# Varying a nanobody against a glycosyltransferase

The target was a glycosyltransferase from Alphaproteobacteria, possibly a single domain of it, and the binder was a 117-residue nanobody. All structures and outcomes here are computer predictions of binding rather than measurements.

Target: MRHLVILAKAPHLGAVKCRLGRDIGSLAALQFYERNLRLTLRRLSRDRRWRTSLAITGAPTRWSNITPRNVQIMEQGHGDLGDRMRRVMEAMPSGPVIIIGSDIPNISHHDIYNAFSELGRTDMVLGPALDGGFWLIGEARRRPLPPIFKNVRWSSQYTLKDTLDNLDYRHTYSFIRKLLDVDDGKSYDIWRKTNKKYNL

Starting nanobody: EVQLVESGGGLVQPGGSLRLSCVGSGRTLSTYNMGWYRQAPGQEPEFLARITEGGTTDYADSVKGRFTISRDLAKSTVYLQMDYLKPEDTAVYYCNAINVEIVDAAWGQGTQVTVSS

In silico complex, binder last:
Amino acid sequence: MRHLVILAKAPHLGAVKCRLGRDIGSLAALQFYERNLRLTLRRLSRDRRWRTSLAITGAPTRWSNITPRNVQIMEQGHGDLGDRMRRVMEAMPSGPVIIIGSDIPNISHHDIYNAFSELGRTDMVLGPALDGGFWLIGEARRRPLPPIFKNVRWSSQYTLKDTLDNLDYRHTYSFIRKLLDVDDGKSYDIWRKTNKKYNL
Amino acid sequence: EVQLVESGGGLVQPGGSLRLSCVGSGRTLSTYNMGWYRQAPGQEPEFLARITEGGTTDYADSVKGRFTISRDLAKSTVYLQMDYLKPEDTAVYYCNAINVEIVDAAWGQGTQVTVSS
């Protein structure tokens, strides 16, 4: 079984998109975050080629309004992003696992299917973000990997490179398309202009 | 983006030799780490050999001393010389190219090698 996990923070004022909130206001940033999370969940959980889970921070009761009934909710737990992603991957039943963030609009089911297709031949797949991080990371889980999140500089331009530097060259990986992370007023304006015609 | 095409596979007798070629296009190979892998039916891909952008080579223990990776950057080609072939070497052989600095990675379509009498 193919497993898709969406990582999300609880949608509280001041708790999400703080940099974006400084540029466009805290309420607008929260509305953007919640709207995109809701759309991403609905779009990706409808595809029966994988099972969708939502891994959250904060109280589960705030998620019931935006979470489809076929989506399981789980906690990320404590630690840095690497600790949380490792925990989430280990909690999944057997089969390939893909983790995506909730800060990237425009993720399609084609992106997820392509990522799972790459895992048919490589140990890992990564979706590069424009800021030097990644919006998607996946493991085929056919054989053990080294500790891929050791000494990673999170929330930096080095995040992707540091993650890949932990791999032995005997482990294989592929990239899928690069996407725009919306985390400030400038990237928000780019997203709005690009999506004006098709904004749902 | 770099594109890769393997060739040179075929049927060979045990103890024989083959030379595989991997031709790159779209970008120059000088900044890529290049590798060879193989996959037999129902098995995971096996790493065979790597040549880094700086020219350093690495080999899997299973082929060390029998296989040699090399490159000709002027022809945009990476080679795998395979000597003393055994029936166990029967597989589809793939090349790859990776450049993390420009976030580019490619795999070829594969070439079949069969070692049989």

Residues are numbered sequentially along each chain, not by an antibody scheme.

The starting design sat on the target with both its framework and its loops. Framework Tyr37 hydrogen-bonded to the backbone of target Tyr169, whose surroundings included the binder's Phe47 and CDR2 residues Arg50 and Asp58. Binder Glu44 formed a salt bridge with target Arg142, and binder Trp107 lay against target Arg121, Thr122 and Thr172. CDR3 covered a largely hydrophobic patch formed by the target's Pro128, Leu160, Leu164, Tyr173 and Phe175.

## 1. D58N and I98P

D58N with I98P gave a predicted loss. Binder Asp58 had rested against target Tyr169, and Ile98 against target Tyr173, but the variant could not be placed reliably. Proline restricts the backbone and may have distorted CDR3, though either change could be responsible.

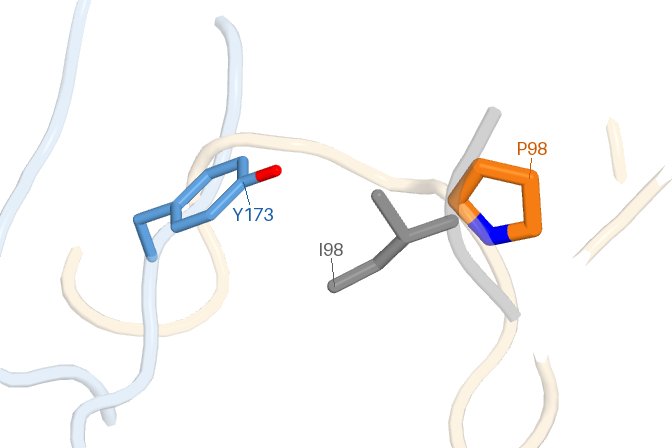
I98P overlaid on the earlier pose near target Tyr173, with the old side chain gray, the new one orange and target residues blue. Only one of the repeated predictions is pictured each time, with dashes for its possible hydrogen bonds; the text counts only contacts that most of the models share.

## 2. I98F and A105S

Pairing I98F with A105S in CDR3 also brought a predicted loss. The original residues had touched target Tyr173 and Phe175, respectively. One change added an aromatic ring and the other a hydroxyl, and the uncertain pose left their effects unresolved.

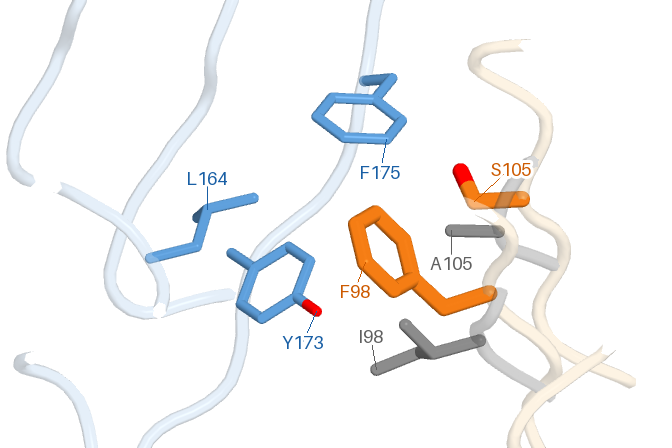
I98F and A105S with target Leu164, Tyr173 and Phe175.

## 3. N99D and I102T

N99D and I102T led to a predicted loss and no dependable pose. Neither CDR3 residue had held a steady contact with the target, so contacts did not explain the result.

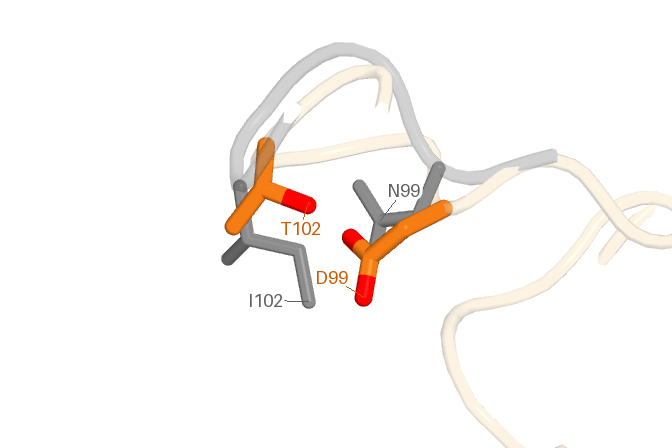
I102T and N99D overlaid on the earlier pose, with no target residue close enough to draw.

## 4. I98D and A105T

The outcome for I98D with A105T was a predicted loss. Polar groups replaced the nonpolar side chains facing target Tyr173 and Phe175. Burying a charge beside an aromatic ring may have been costly, but the binder's placement was too uncertain to tell.

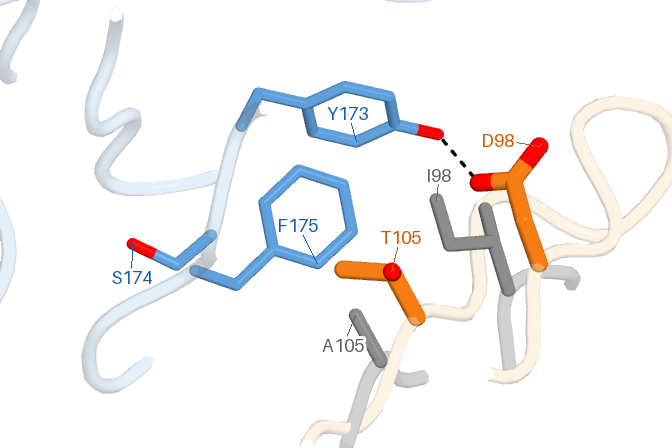
A105T and I98D with target Tyr173, Ser174 and Phe175.

## 5. D58W and A105S

Combining D58W and A105S produced a predicted loss, again without a trustworthy pose. Tryptophan is far larger than aspartate and may not have fitted beside target Tyr169, although the serine facing target Phe175 could also have contributed.

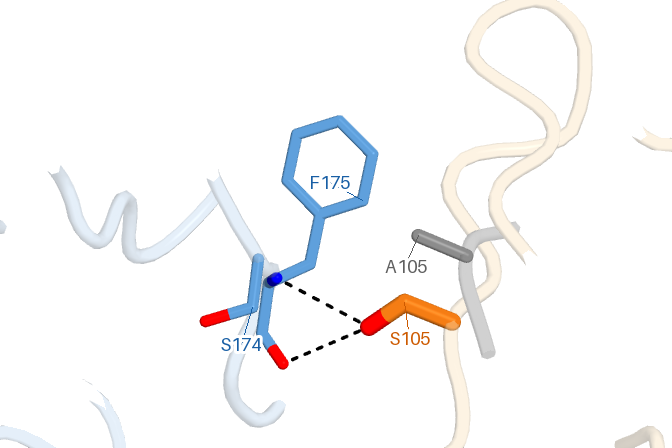
A105S with target Ser174 and Phe175.

## 6. V100M and V103L

V100M and V103L left predicted binding about the same. In CDR3, Met100 kept valine's contact with target Leu164 and also reached Phe175. Leu103 retained target Leu160 and Phe175 but lost Pro128. Binder Glu44 and Pro45 picked up contacts with target Arg143. The larger side chains rearranged the packing without evident benefit, and the starting design stayed in place.

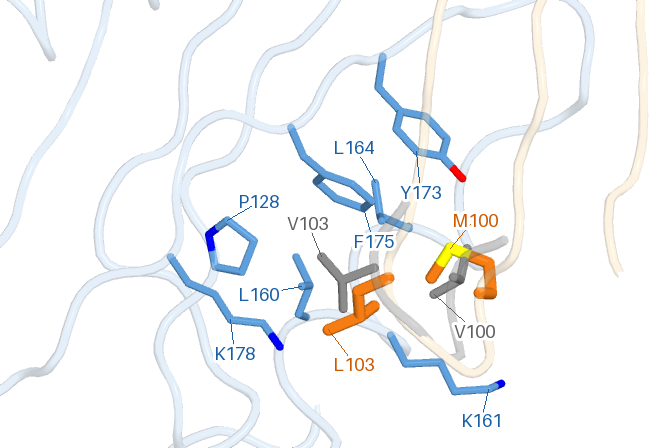
V103L and V100M among target Pro128, Leu160, Lys161, Leu164, Tyr173, Phe175 and Lys178.

## 7. R50G and E101D

A predicted loss followed R50G and E101D. Glycine removed the side chain that had leaned on target Tyr169, while aspartate shortened a CDR3 residue that only grazed target Lys161. No reliable pose emerged to separate these effects.

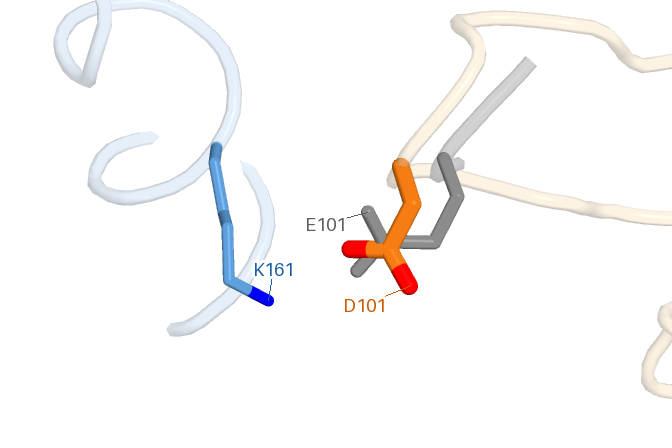
E101D with target Lys161.

## 8. R50L and A105W

R50L with A105W registered a predicted loss and could not be positioned with confidence. Leucine removed a charge beside target Tyr169. Tryptophan put a large ring where only a methyl group had met target Phe175, so crowding was one possible cause.

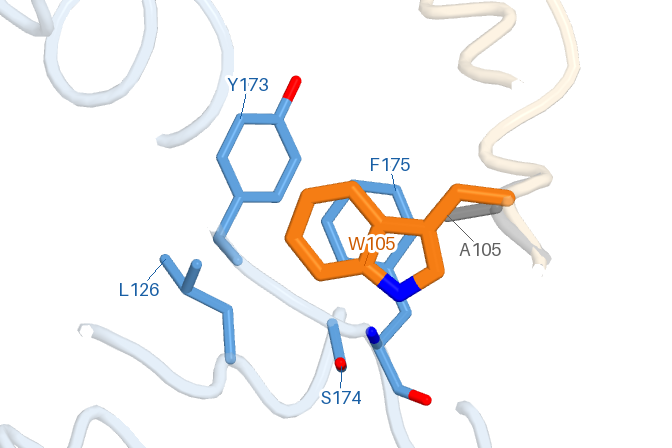
A105W overlaid on the earlier pose, with target Leu126, Tyr173, Ser174 and Phe175.

## 9. T52N

T52N made no appreciable difference to predicted binding and was not kept. Neither side chain at this CDR2 position engaged the target steadily. The contacts of binder Glu44 and Pro45 with target Arg143 reappeared, suggesting that they offered little by themselves.

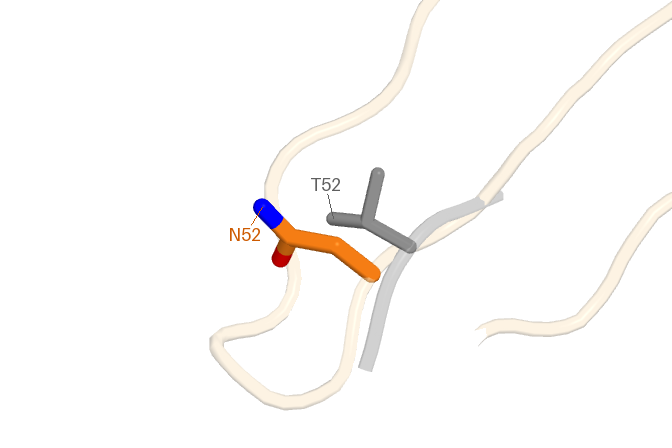
T52N, with no target residue close enough to draw.

## 10. D58S and V100G

Together, D58S and V100G caused a predicted loss, with the pose left in doubt. The old side chains had touched target Tyr169 and Leu164, respectively. Glycine may have both removed hydrophobic packing and loosened CDR3, but it was not tested alone.

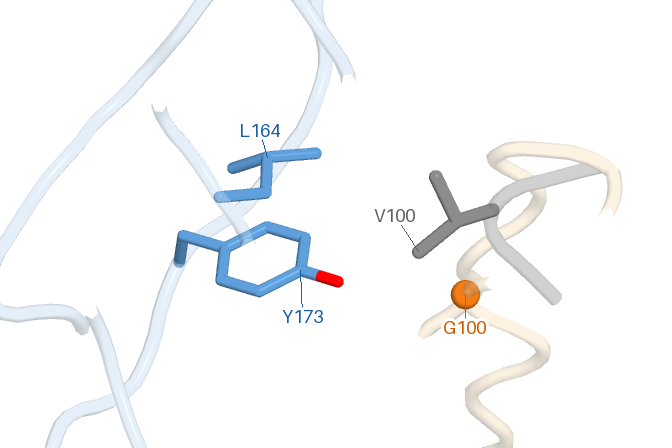
V100G with target Leu164 and Tyr173.

## 11. D104I

On its own, D104I resulted in a predicted loss. Asp104 in CDR3 had only brushed target Phe175, and the variant had no dependable pose. That marginal contact explained little; the bulky, branched isoleucine may have disturbed the loop.

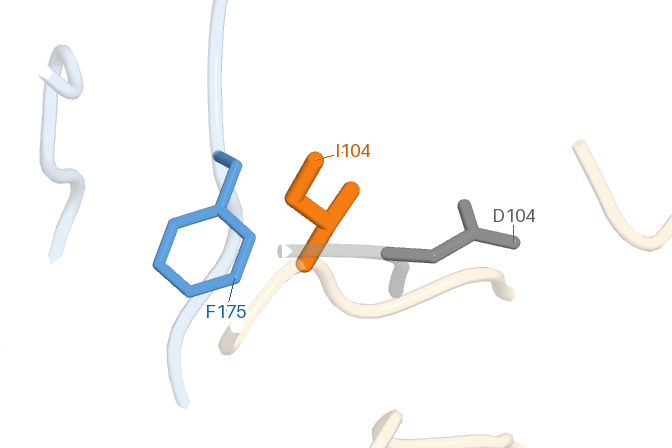
D104I overlaid on the earlier pose, with target Phe175.

## 12. R50V and V103A

R50V and V103A delivered a large predicted gain, making this the best design so far. Val50 still lay against target Tyr169, now as a compact, uncharged side chain. Ala103 kept target Pro128 and Phe175 while giving up Leu160.

Elsewhere, the backbone of binder Ile102 formed a hydrogen bond to target Lys178, the contacts with target Arg143 returned, and binder Asp58 lost touch with Tyr169. Smaller side chains may have let the binder settle more favorably, though neither change could be credited alone.

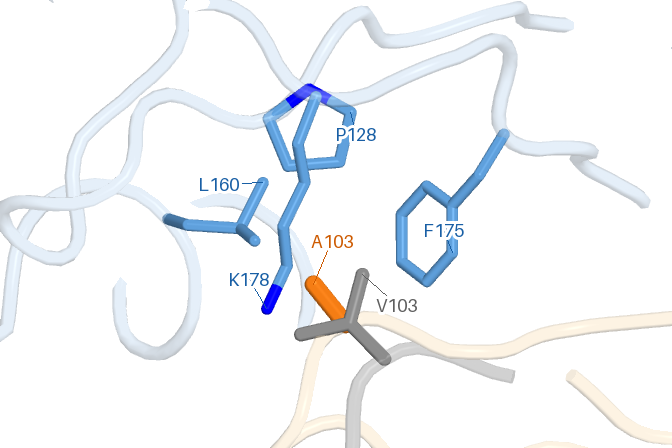
V103A with target Pro128, Leu160, Phe175 and Lys178.

## 13. D58T

Adding D58T yielded a predicted gain, and it was carried forward. Asp58 had no steady contact in the best design so far, whereas Thr58 packed against target Tyr169. Threonine is small and uncharged, and its methyl group probably suited the aromatic surface.

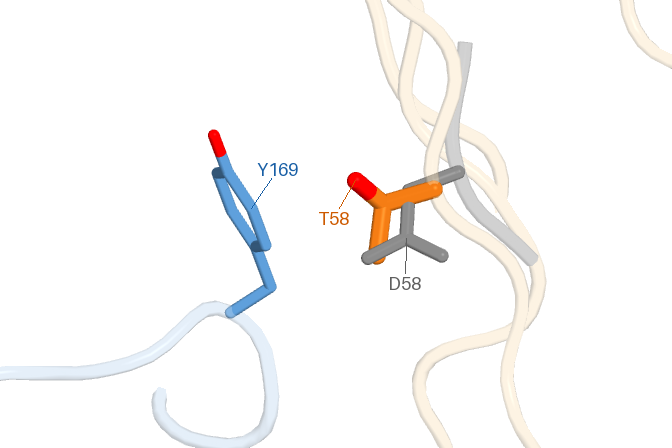
D58T with target Tyr169.

## 14. E101L and A103L

With E101L and A103L came a large predicted loss. Leu101 gave up glutamate's faint contact with target Lys161. Leu103 added target Leu160 and Lys178 to alanine's contacts, but binder Ile102 lost its backbone hydrogen bond to Lys178, and Val100 lost contact with Lys161.

Extra bulk may have displaced the loop. However, Leu103 had been tolerated in variant 6, so the surrounding sequence or the change at 101 probably mattered too.

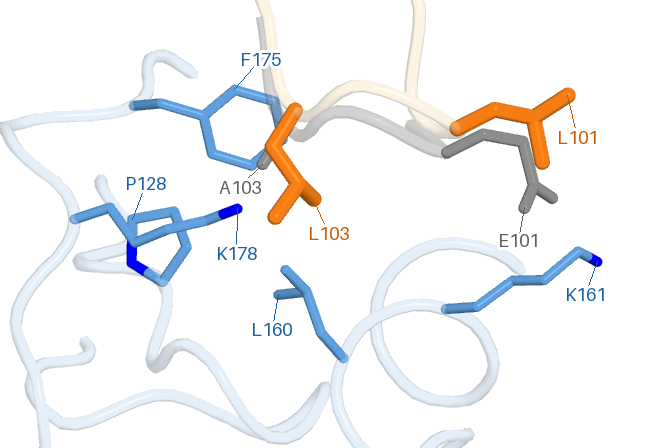
A103L and E101L with target Pro128, Leu160, Lys161, Phe175 and Lys178.

## 15. D104A

D104A left predicted binding essentially level and was set aside. Alanine, like aspartate, only skimmed target Phe175. The charge thus seemed dispensable in this design, hinting that isoleucine's shape had been the difficulty in variant 11.

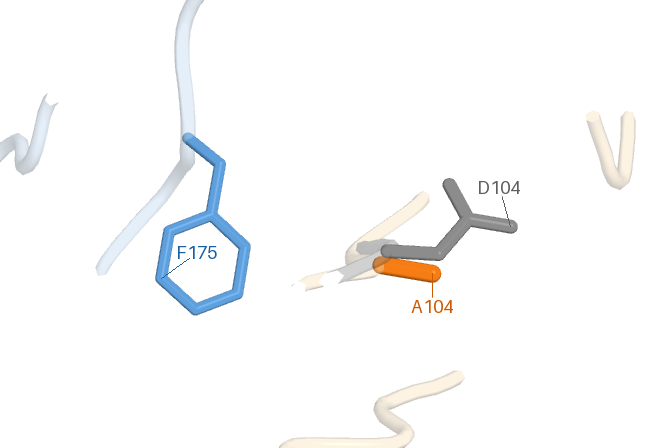
D104A with target Phe175.

## 16. D104A and A105S

D104A together with A105S gave a predicted gain, and both were kept. Ala104 remained marginal. Ser105 preserved the packing against target Phe175, reached Ser174 and hydrogen-bonded to the backbone of Phe175.

Because D104A alone had been neutral, the gain pointed to the serine, probably through that hydrogen bond. A105S had also appeared in the losses of variants 2 and 5, so its partner changes or the earlier background may have masked its benefit.

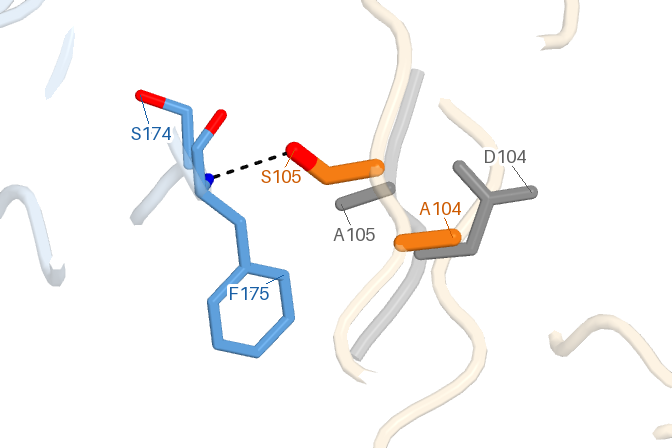
A105S and D104A with target Ser174 and Phe175.

## The resulting design

Variant 16 was the best overall, carrying R50V, D58T, V103A, D104A and A105S. It showed a large predicted gain over the start, and its interface was modelled with confidence.

Final nanobody: EVQLVESGGGLVQPGGSLRLSCVGSGRTLSTYNMGWYRQAPGQEPEFLAVITEGGTTTYADSVKGRFTISRDLAKSTVYLQMDYLKPEDTAVYYCNAINVEIAASAWGQGTQVTVSS

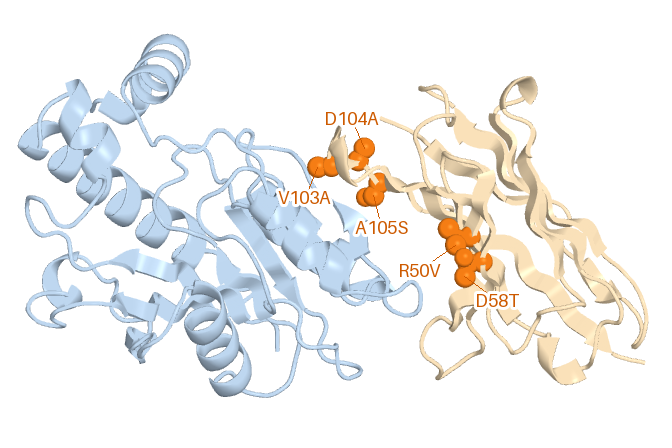
The final complex, with the target pale blue, the binder pale orange and the changed side chains as orange spheres.

## What this target wants

The predictions favored compact, uncharged side chains around target Tyr169, with binder Val50 and Thr58 alongside Phe47 and Tyr37. The framework, never varied, also supplied Glu44 for target Arg142 and Trp107 near target Arg121, Thr122 and Thr172.

In CDR3, they favored retaining hydrophobic Ile98 against target Tyr173 and Val100 against target Leu164. Near target Phe175, they preferred small residues: Ala103, with the neighboring backbone able to reach target Lys178, and Ser105, able to hydrogen-bond to the target's backbone.

They argued against isoleucine at binder position 104. More tentatively, since these changes came in pairs, they disfavored replacing Ile98, glycine at 50 or 100, tryptophan at 58 or 105, and leucines at both 101 and 103. Close fit and backbone hydrogen bonds appeared to matter more than added bulk.